# Side-chain replacements in a minibinder against MSMEG_4193 family phosphomutase

The target was an MSMEG_4193 family phosphomutase from Actinomycetota.

Target sequence: MTTVILIRHAHSIANEKGLLAGRSQGITLSKSGTRQAVELKKRLGNLKFGQIRISPLERCFATIEPWLIATAVSEDAVIVDQGFTEVDYGDWTGKKLMVLSLKKEWRIVQKTPSQMIFPNGEGLLEVQARAKKSLLESIKKAGNGLVLVVSHGDVIKSLIATALDLDLDKFQKIVIDPASISVLDYSKGNFRLLHLNDSTSNFEHLAKSKRSSKTQVGGGAGRK

Starting binder: ESYPIRLMKKFLIEYAKFITSFFRKRRPDEGDSIEASISISSSDDDVDLVLRFRLPSGEVHRFRLRFEEEDDDDGIARFTVEQD

This is the structural model for those sequences.
């Protein structure tokens, strides 16, 4: 069984300004995002990961860097993984979300995201496929260990939809806030969702917890 | 080299690969003809990376990526990205 920890990057200056950052360069953490990154040190504690995968964008590295330094993780264990990079929003990149919300194509993103192809950018099905490929590769390499993924909101939503066999057209039902932690496990081709969009909890217990991989009636006994 | 500097060099090199790929993808007619060069230097408290793209037209685009280790107690490194 592999445990997967998914982290959305902390609050950025683009989030603060209501902009769709996409793959824009120079997007740093806001002051509140910086505090969130420092708090992640406590929330992750001394967890040891068999695989650490970080989106290539600066805000993702900035989110996890305080923890990486505090725990002196080997730089060879840190993998910058383009499969977890942000959606290429194409012509929408850098625009105000309020302005974008007035476009007719906004309805496609909200109701039928599987049909969305951003002009001069990516399709959301394409994003889901590349993120799934990177996740499964990371799981294979981690074996029975922990996997850490630092990525972006829509990417993480698409992975959770994949894990739950949820139609991508329903992935807007999933909320992923900045600096939130979501946790999956994976065994024998099956995902389970353990935690969703958690902004405050400490997760050090994941190093010592054992859960049955078997299907349970009544929700099972829980972790030991 | 200190651990923060080694970590940052690794990240900046991988980020430069991402920027190169993305820059070429945005210019599909020229993509494989774009010459990319990278130079990196580091000291005890910073890493400086310059990425240059030369288009077939002779036009040059330059990205300078700089990481500085801060004395700030919050432990957050500072990035600057400049594009010519």
């Amino acid at each position: 069984m592999t445990t997967v920890i998914l982290i959305r990057h902390a609050h950025s200056i683009a989030n603060e300004k209501g902009l769709l950052a996409g793959r824009s360069q120079g997007i740093t953490l806001s002051k509140s995002g910086t505090r969130q990154a420092v708090e992640l040190k406590k929330r992750l504690g001394n967890l040891k990961f068999g695989q650490i995968r970080i989106s290539p964008l600066e805000r993702c590295f900035a989110t996890i860097e305080p923890w990486l330094i505090a725990t002196a993780v080997s730089e060879d264990a840190v993998i910058v993984d383009q499969g977890f990079t942000e959606v290429d929003y194409g012509d929408w990149t850098g625009k105000k979300l309020m302005v974008l919300s007035l476009k007719k194509e906004w309805r496609i993103v909200q109701k039928t995201p599987s049909q969305m192809i951003f002009p001069n950018g990516e399709g959301l099905l394409e994003v889901q496929a590349r993120a799934k490929k990177s996740l499964l590769e990371s799981i294979k390499k981690a074996g029975n260990g922990l996997v850490l993924v630092v990525s972006h909101g829509d990417v993480i939503k698409s992975l959770i939809a994949t894990a739950l066999d949820l139609d991508l057209d329903k992935f807007q039902k999933i909320v992923i806030d900045p600096a939130s932690i979501s946790v999956l496990d994976y065994s024998k081709g099956n995902f389970r969702l353990l935690h969703l969009n958690d902004s405050t909890s400490n997760f050090e217990h994941l190093a010592k917890s054992k859960r049955s991989s078997k299907t349970q009636v009544g929700g099972g006994a829980g972790r030991k | 080299e200190s651990y923060p500097i080694r970590l940052m060099k690794k990240f900046l090199i991988e980020y430069a690969k991402f920027i190169t790929s993305f820059f070429r993808k945005r210019r599909p007619d020229e993509g494989d003809s774009i010459e990319a060069s990278i130079s990196i230097s580091s000291s005890d408290d910073d890493v400086d990376l310059v990425l240059r793209f030369r288009l077939p037209s002779g036009e040059v685009h330059r990205f300078r990526l700089r990481f500085e280790e801060e004395d700030d107690d919050d432990g957050i490194a500072r990035f600057t990205v400049e594009q010519d």

Every structure and binding change here was computed rather than measured, reflecting how a prediction model scored each variant's interface.

## 1. L7F and F79H

In the starting binder, helix residue L7 lay against target F61 and L68, while F79, on strand 4, touched target E58 and F61. Replacing both had a strongly negative predicted effect, and the starting design remained the current lead.

The candidate could not be placed reliably on the target. A ring at position 7 may have crowded the patch around target F61, or histidine may have been too polar for it.

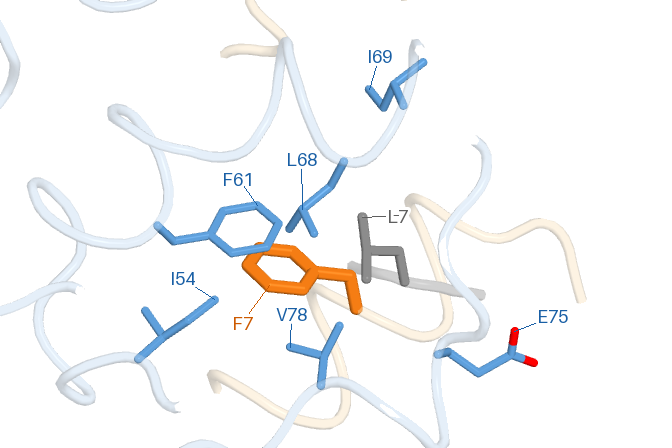
L7F overlaid on the earlier pose near target F61 and L68, with the old side chain gray, the new one orange and target residues blue. Dashes in these pictures mark polar contacts in a single prediction; the text follows the consensus of the predictions, so the two can differ.

## 2. F18W

The binder's helical F18 sat among target R23, P56, L57, Q82 and T85. With tryptophan there, the candidate was predicted to bind far more weakly and was dropped.

No dependable binding geometry emerged. Since both residues are aromatic, the likely problem was shape: a site that fitted phenylalanine may not have accommodated the larger indole.

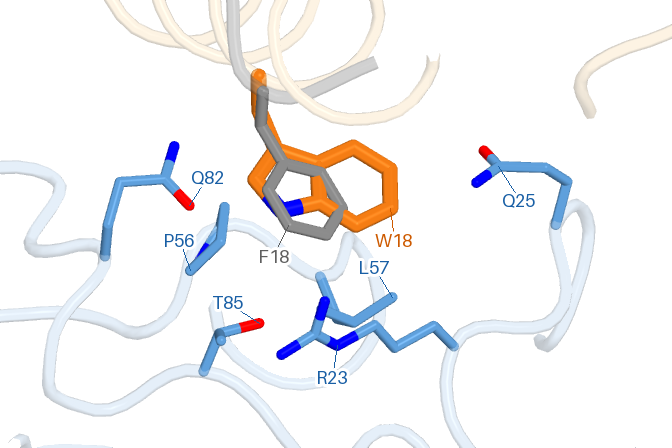
F18W among target R23, P56, L57, Q82 and T85.

## 3. L7Q and V81H

These replacements changed binder L7, beside target F61 and L68, and strand 4 residue V81, which rested on target Q25. The candidate scored far below the current lead and was set aside.

Its placement was too uncertain to read contacts from. Burying glutamine's amide among hydrophobic side chains was plausibly costly, although the bulkier histidine at position 81 could also have been responsible.

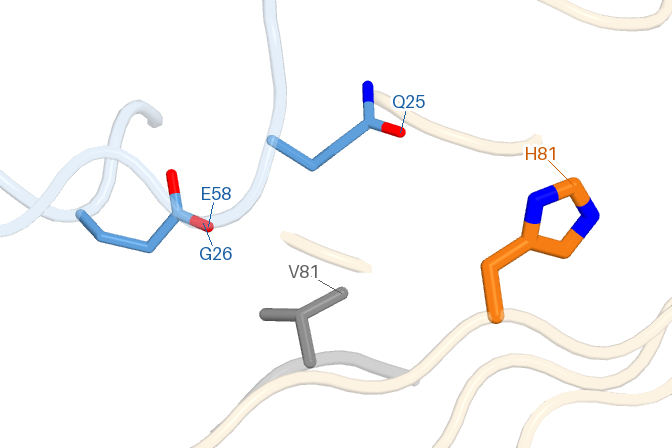
V81H superimposed on the earlier pose, beside target Q25, G26 and E58.

## 4. F22E

Farther along the binder helix, F22 leaned against two charged target residues, R23 and D88. Glutamate had a large positive predicted effect, making this candidate the current lead.

E22 formed a salt bridge with R23, which probably suited the arginine better than a nonpolar ring had. That apparently outweighed two like-charge approaches, binder E22 to target D88 and binder K25 to target R23, along with lost contacts from binder R6 and K10 to target E75 and V78.

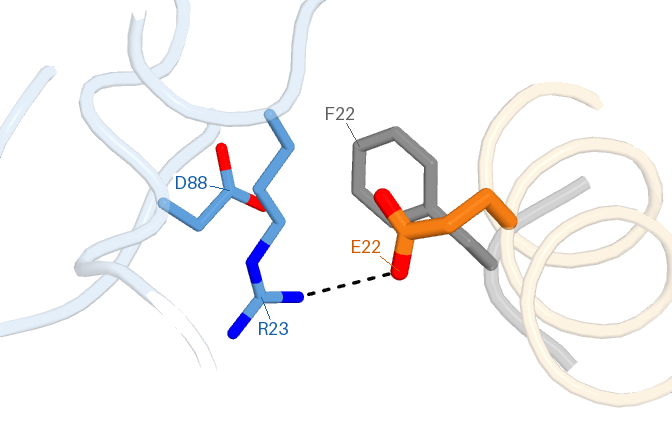
F22E next to target R23 and D88.

## 5. F63Y

F63, on binder strand 3, only grazed target Q25. The tyrosine candidate scored about level with the current lead and was not retained.

Y63 made the same marginal contact, suggesting that its hydroxyl found little to do. Small shifts along the binder helix brought no net advantage.

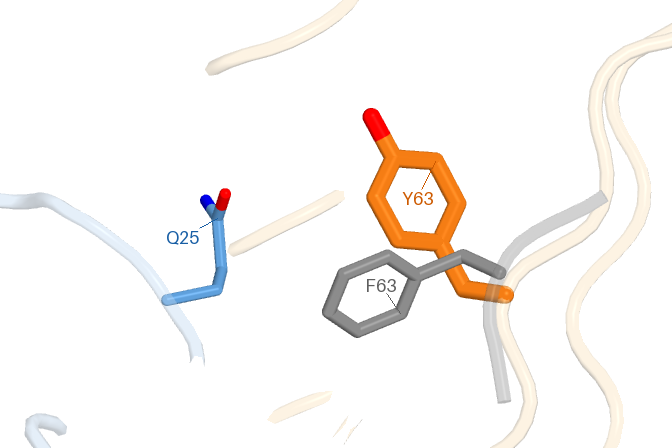
F63Y near target Q25.

## 6. F18M and I76F

In the current lead, F18 touched target R23, P56, L57 and T85, and strand 4 residue I76 met target T34, V38 and P66. Together the replacements were expected to hurt binding, and neither was kept.

M18 reached only L57, whereas F76 held the old contacts and added target A37. This cast suspicion on the flexible methionine, without isolating it. Given the tryptophan result, position 18 seemed to suit a flat ring of phenylalanine's size.

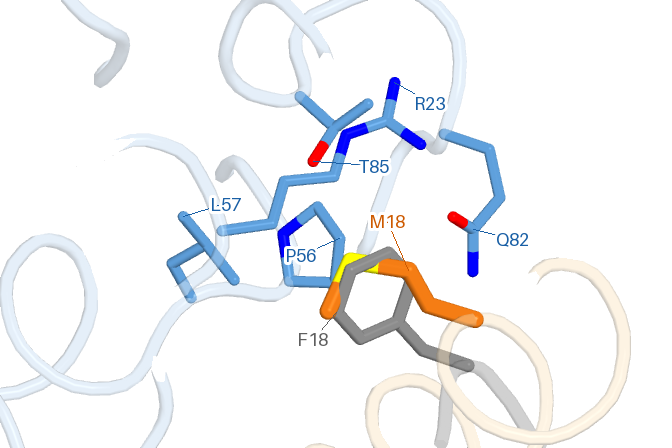
F18M with target R23, P56, L57 and T85.

## 7. F53L and F67L

Binder F53, on strand 2, had no consistent target contact, and F67, on strand 3, just brushed target E65. The double leucine candidate was superior by the score and became the current lead.

L67 settled against target F61, while L53 still had no steady partner on the target. Binder K10 gained hydrogen bonds to the backbone of target E75 and V78. The new hydrophobic contact may have helped, as may repacking within the binder, but neither replacement was tested alone.

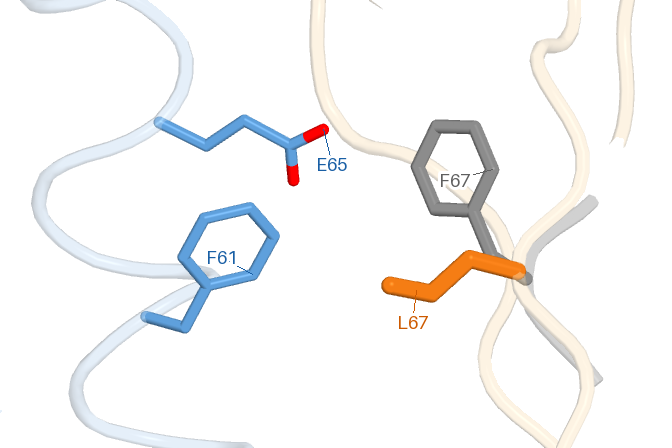
F67L beside target F61 and E65.

## 8. F11I

F11, in the middle of the binder helix, spanned target P56, L57, E58 and F61. Isoleucine left the candidate below the current lead in score, so F11 stayed.

I11 touched only F61. The shorter, beta-branched side chain probably could not cover the stretch of surface that the ring had reached.

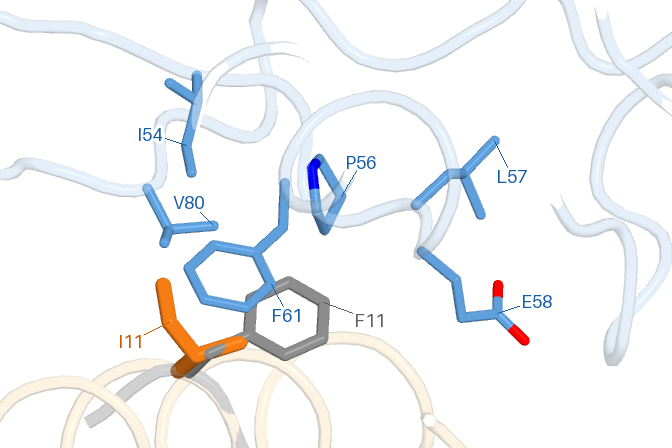
F11I facing target P56, L57, E58 and F61.

## 9. Y3F and Y15F

Two tyrosines on the binder helix became phenylalanines. Y3 had hydrogen-bonded to the backbone of target L68 and V73 and also touched I69 and A72. Y15 had lain against target L57 and hydrogen-bonded to E58. Predicted binding was much weaker, and the pair was discarded.

F3 kept contact with A72 and V73, and F15 touched target P56, L57 and E58, but the hydrogen bonds went with the hydroxyls. At least one hydroxyl probably mattered, though this candidate could not show which.

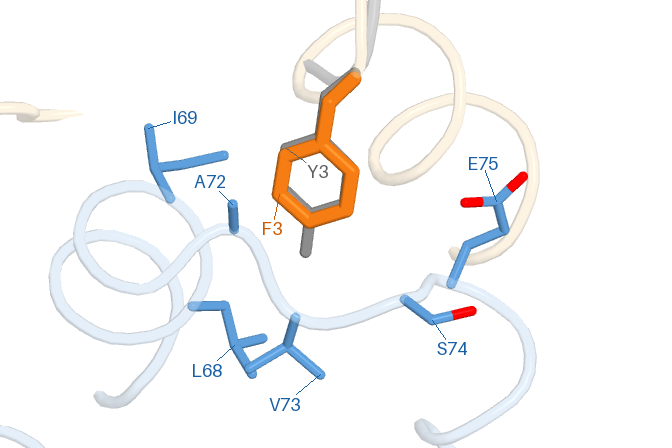
Y3F near target L68, I69, A72 and V73.

## 10. V81N

Binder V81, resting on target Q25, was replaced by itself this time. The candidate was far inferior by the score and was not carried forward.

N81 still touched Q25 and even hydrogen-bonded to it, so the contacts did not explain the result. One possibility was a less stable strand 4, since valine favors beta structure much more than asparagine does. The earlier histidine would also have been a poorer strand former.

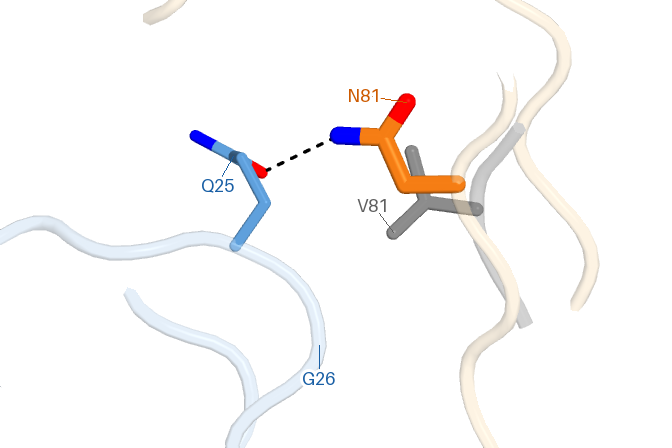
V81N alongside target Q25 and G26.

## 11. K17M and I19T

On the binder helix, K17 made only glancing contact with target Q82, as did I19 with target Q25. The two replacements were expected to hurt badly, leaving the current lead unchanged.

The model found no trustworthy bound arrangement, and such faint original contacts offered little explanation. Threonine may have weakened the helix or its packing, or losing the lysine's charge may have mattered.

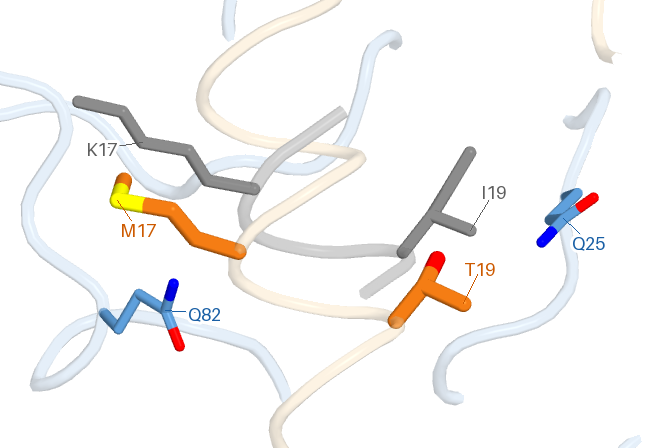
K17M and I19T mapped onto the earlier pose, with target Q25 and Q82.

## 12. E14Q

The binder's helical E14 lay against target V80. Glutamine had an essentially neutral predicted effect, and E14 was retained.

Q14 made the same contact. The two side chains are similar in length, so the contact probably depended on their methylene groups more than on charge.

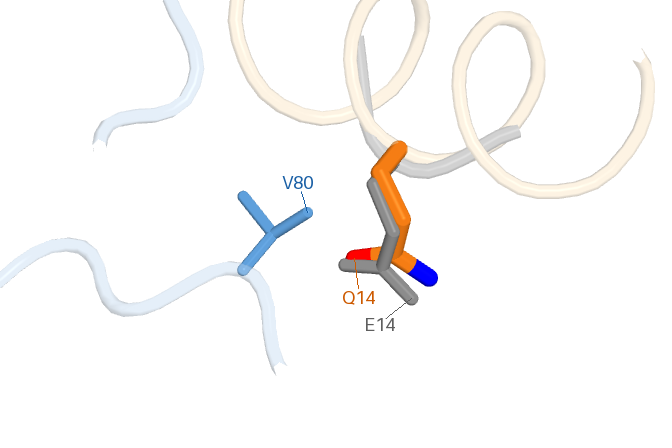
E14Q against target V80.

## 13. D72P and A77S

Binder loop residue D72 had no persistent target contact, while A77, on strand 4, hydrogen-bonded through its backbone to target E65. This candidate was predicted to bind more tightly and took over as the current lead.

S77 kept the backbone bond and added one from its hydroxyl to E65, and P72 lightly touched target I69. Nearby, binder D74 gained a salt bridge with target K41, and binder I76 traded target P66 for V38. Serine's extra bond and a loop stiffened by proline were both plausible contributors, but their shares could not be separated.

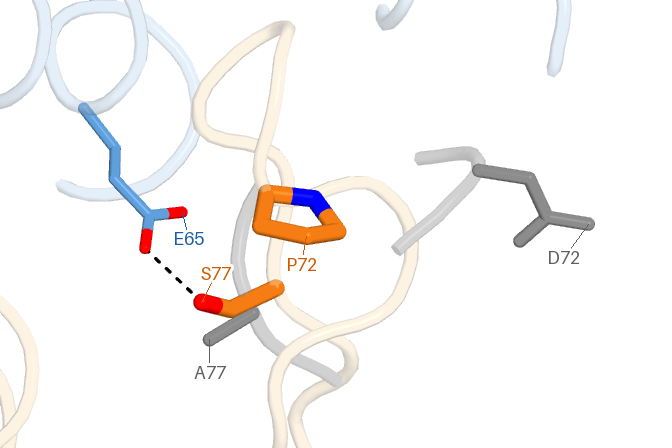
A77S and D72P, shown with target E65.

## 14. G75L

G75, at the start of binder strand 4, skimmed target E65, P66 and I69. The predicted effect of leucine was negative, so glycine stayed.

L75 made fuller contact with target P66, I69 and A70, but the salt bridge from binder D74 to target K41 disappeared. The added bulk, or the loss of glycine's backbone freedom, may have displaced the adjoining loop.

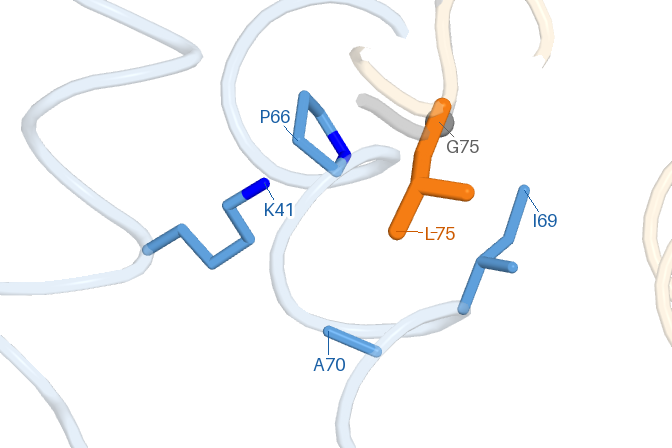
G75L with target K41, P66, I69 and A70.

## 15. Y3F

Binder Y3, now replaced alone, had touched target L68, I69, A72, V73 and S74 and hydrogen-bonded to the backbone of L68 and V73. The score was about unchanged, and the replacement was not adopted.

F3 lost those bonds but lay against target I69 and A72 through E75, so the ring seemed sufficient. That made Y15F, with its lost bond to target E58, the likelier cause of the drop in candidate 9, although the current lead had changed in between.

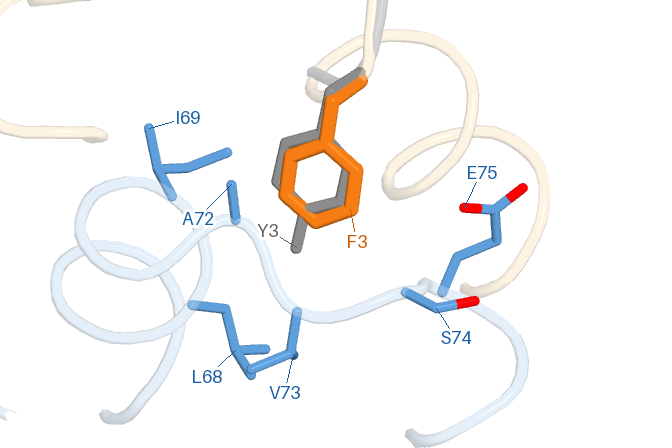
Y3F beside target I69, A72, V73, S74 and E75.

## The best design and what the predictions favored

Candidate 13 was the best overall. It carried F22E, F53L, F67L, D72P and A77S, and scored far above the start.

Final binder: ESYPIRLMKKFLIEYAKFITSEFRKRRPDEGDSIEASISISSSDDDVDLVLRLRLPSGEVHRFRLRLEEEDPDDGISRFTVEQD

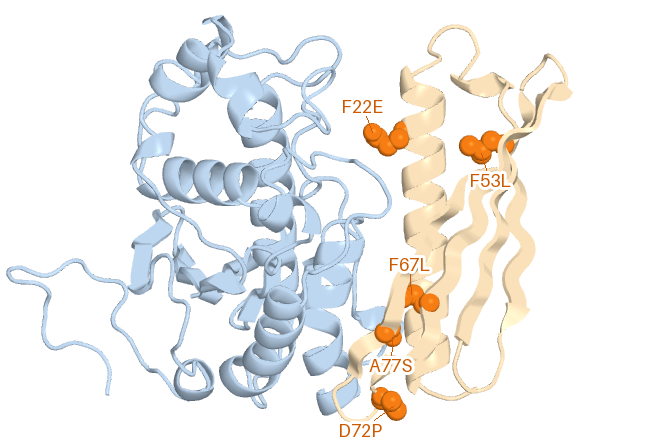
The whole final complex, with the target pale blue, the binder pale orange and side chains that differ from the start as orange spheres.

The predictions favored a binder helix that laid hydrophobic side chains across target P56, L57, F61 and L68, with phenylalanine at positions 11 and 18 and probably leucine at 7. Tyrosine appeared preferable at 15, where its hydroxyl reached target E58. Position 3 accepted tyrosine or phenylalanine, and position 14 accepted glutamate or glutamine.

Around that center, the target's charged residues favored polar partners. The clearest case was binder E22 opposite target R23. Binder S77 and D74 paired with target E65 and K41, and binder L67 added cover for target F61, though the evidence for these came mostly from paired replacements.

The predictions argued against tryptophan at binder position 18, isoleucine at 11, leucine in place of G75 and asparagine in place of V81. The last two added contacts yet lowered predicted binding, which suggested favoring side chains that suit the binder's own backbone as well as the target surface.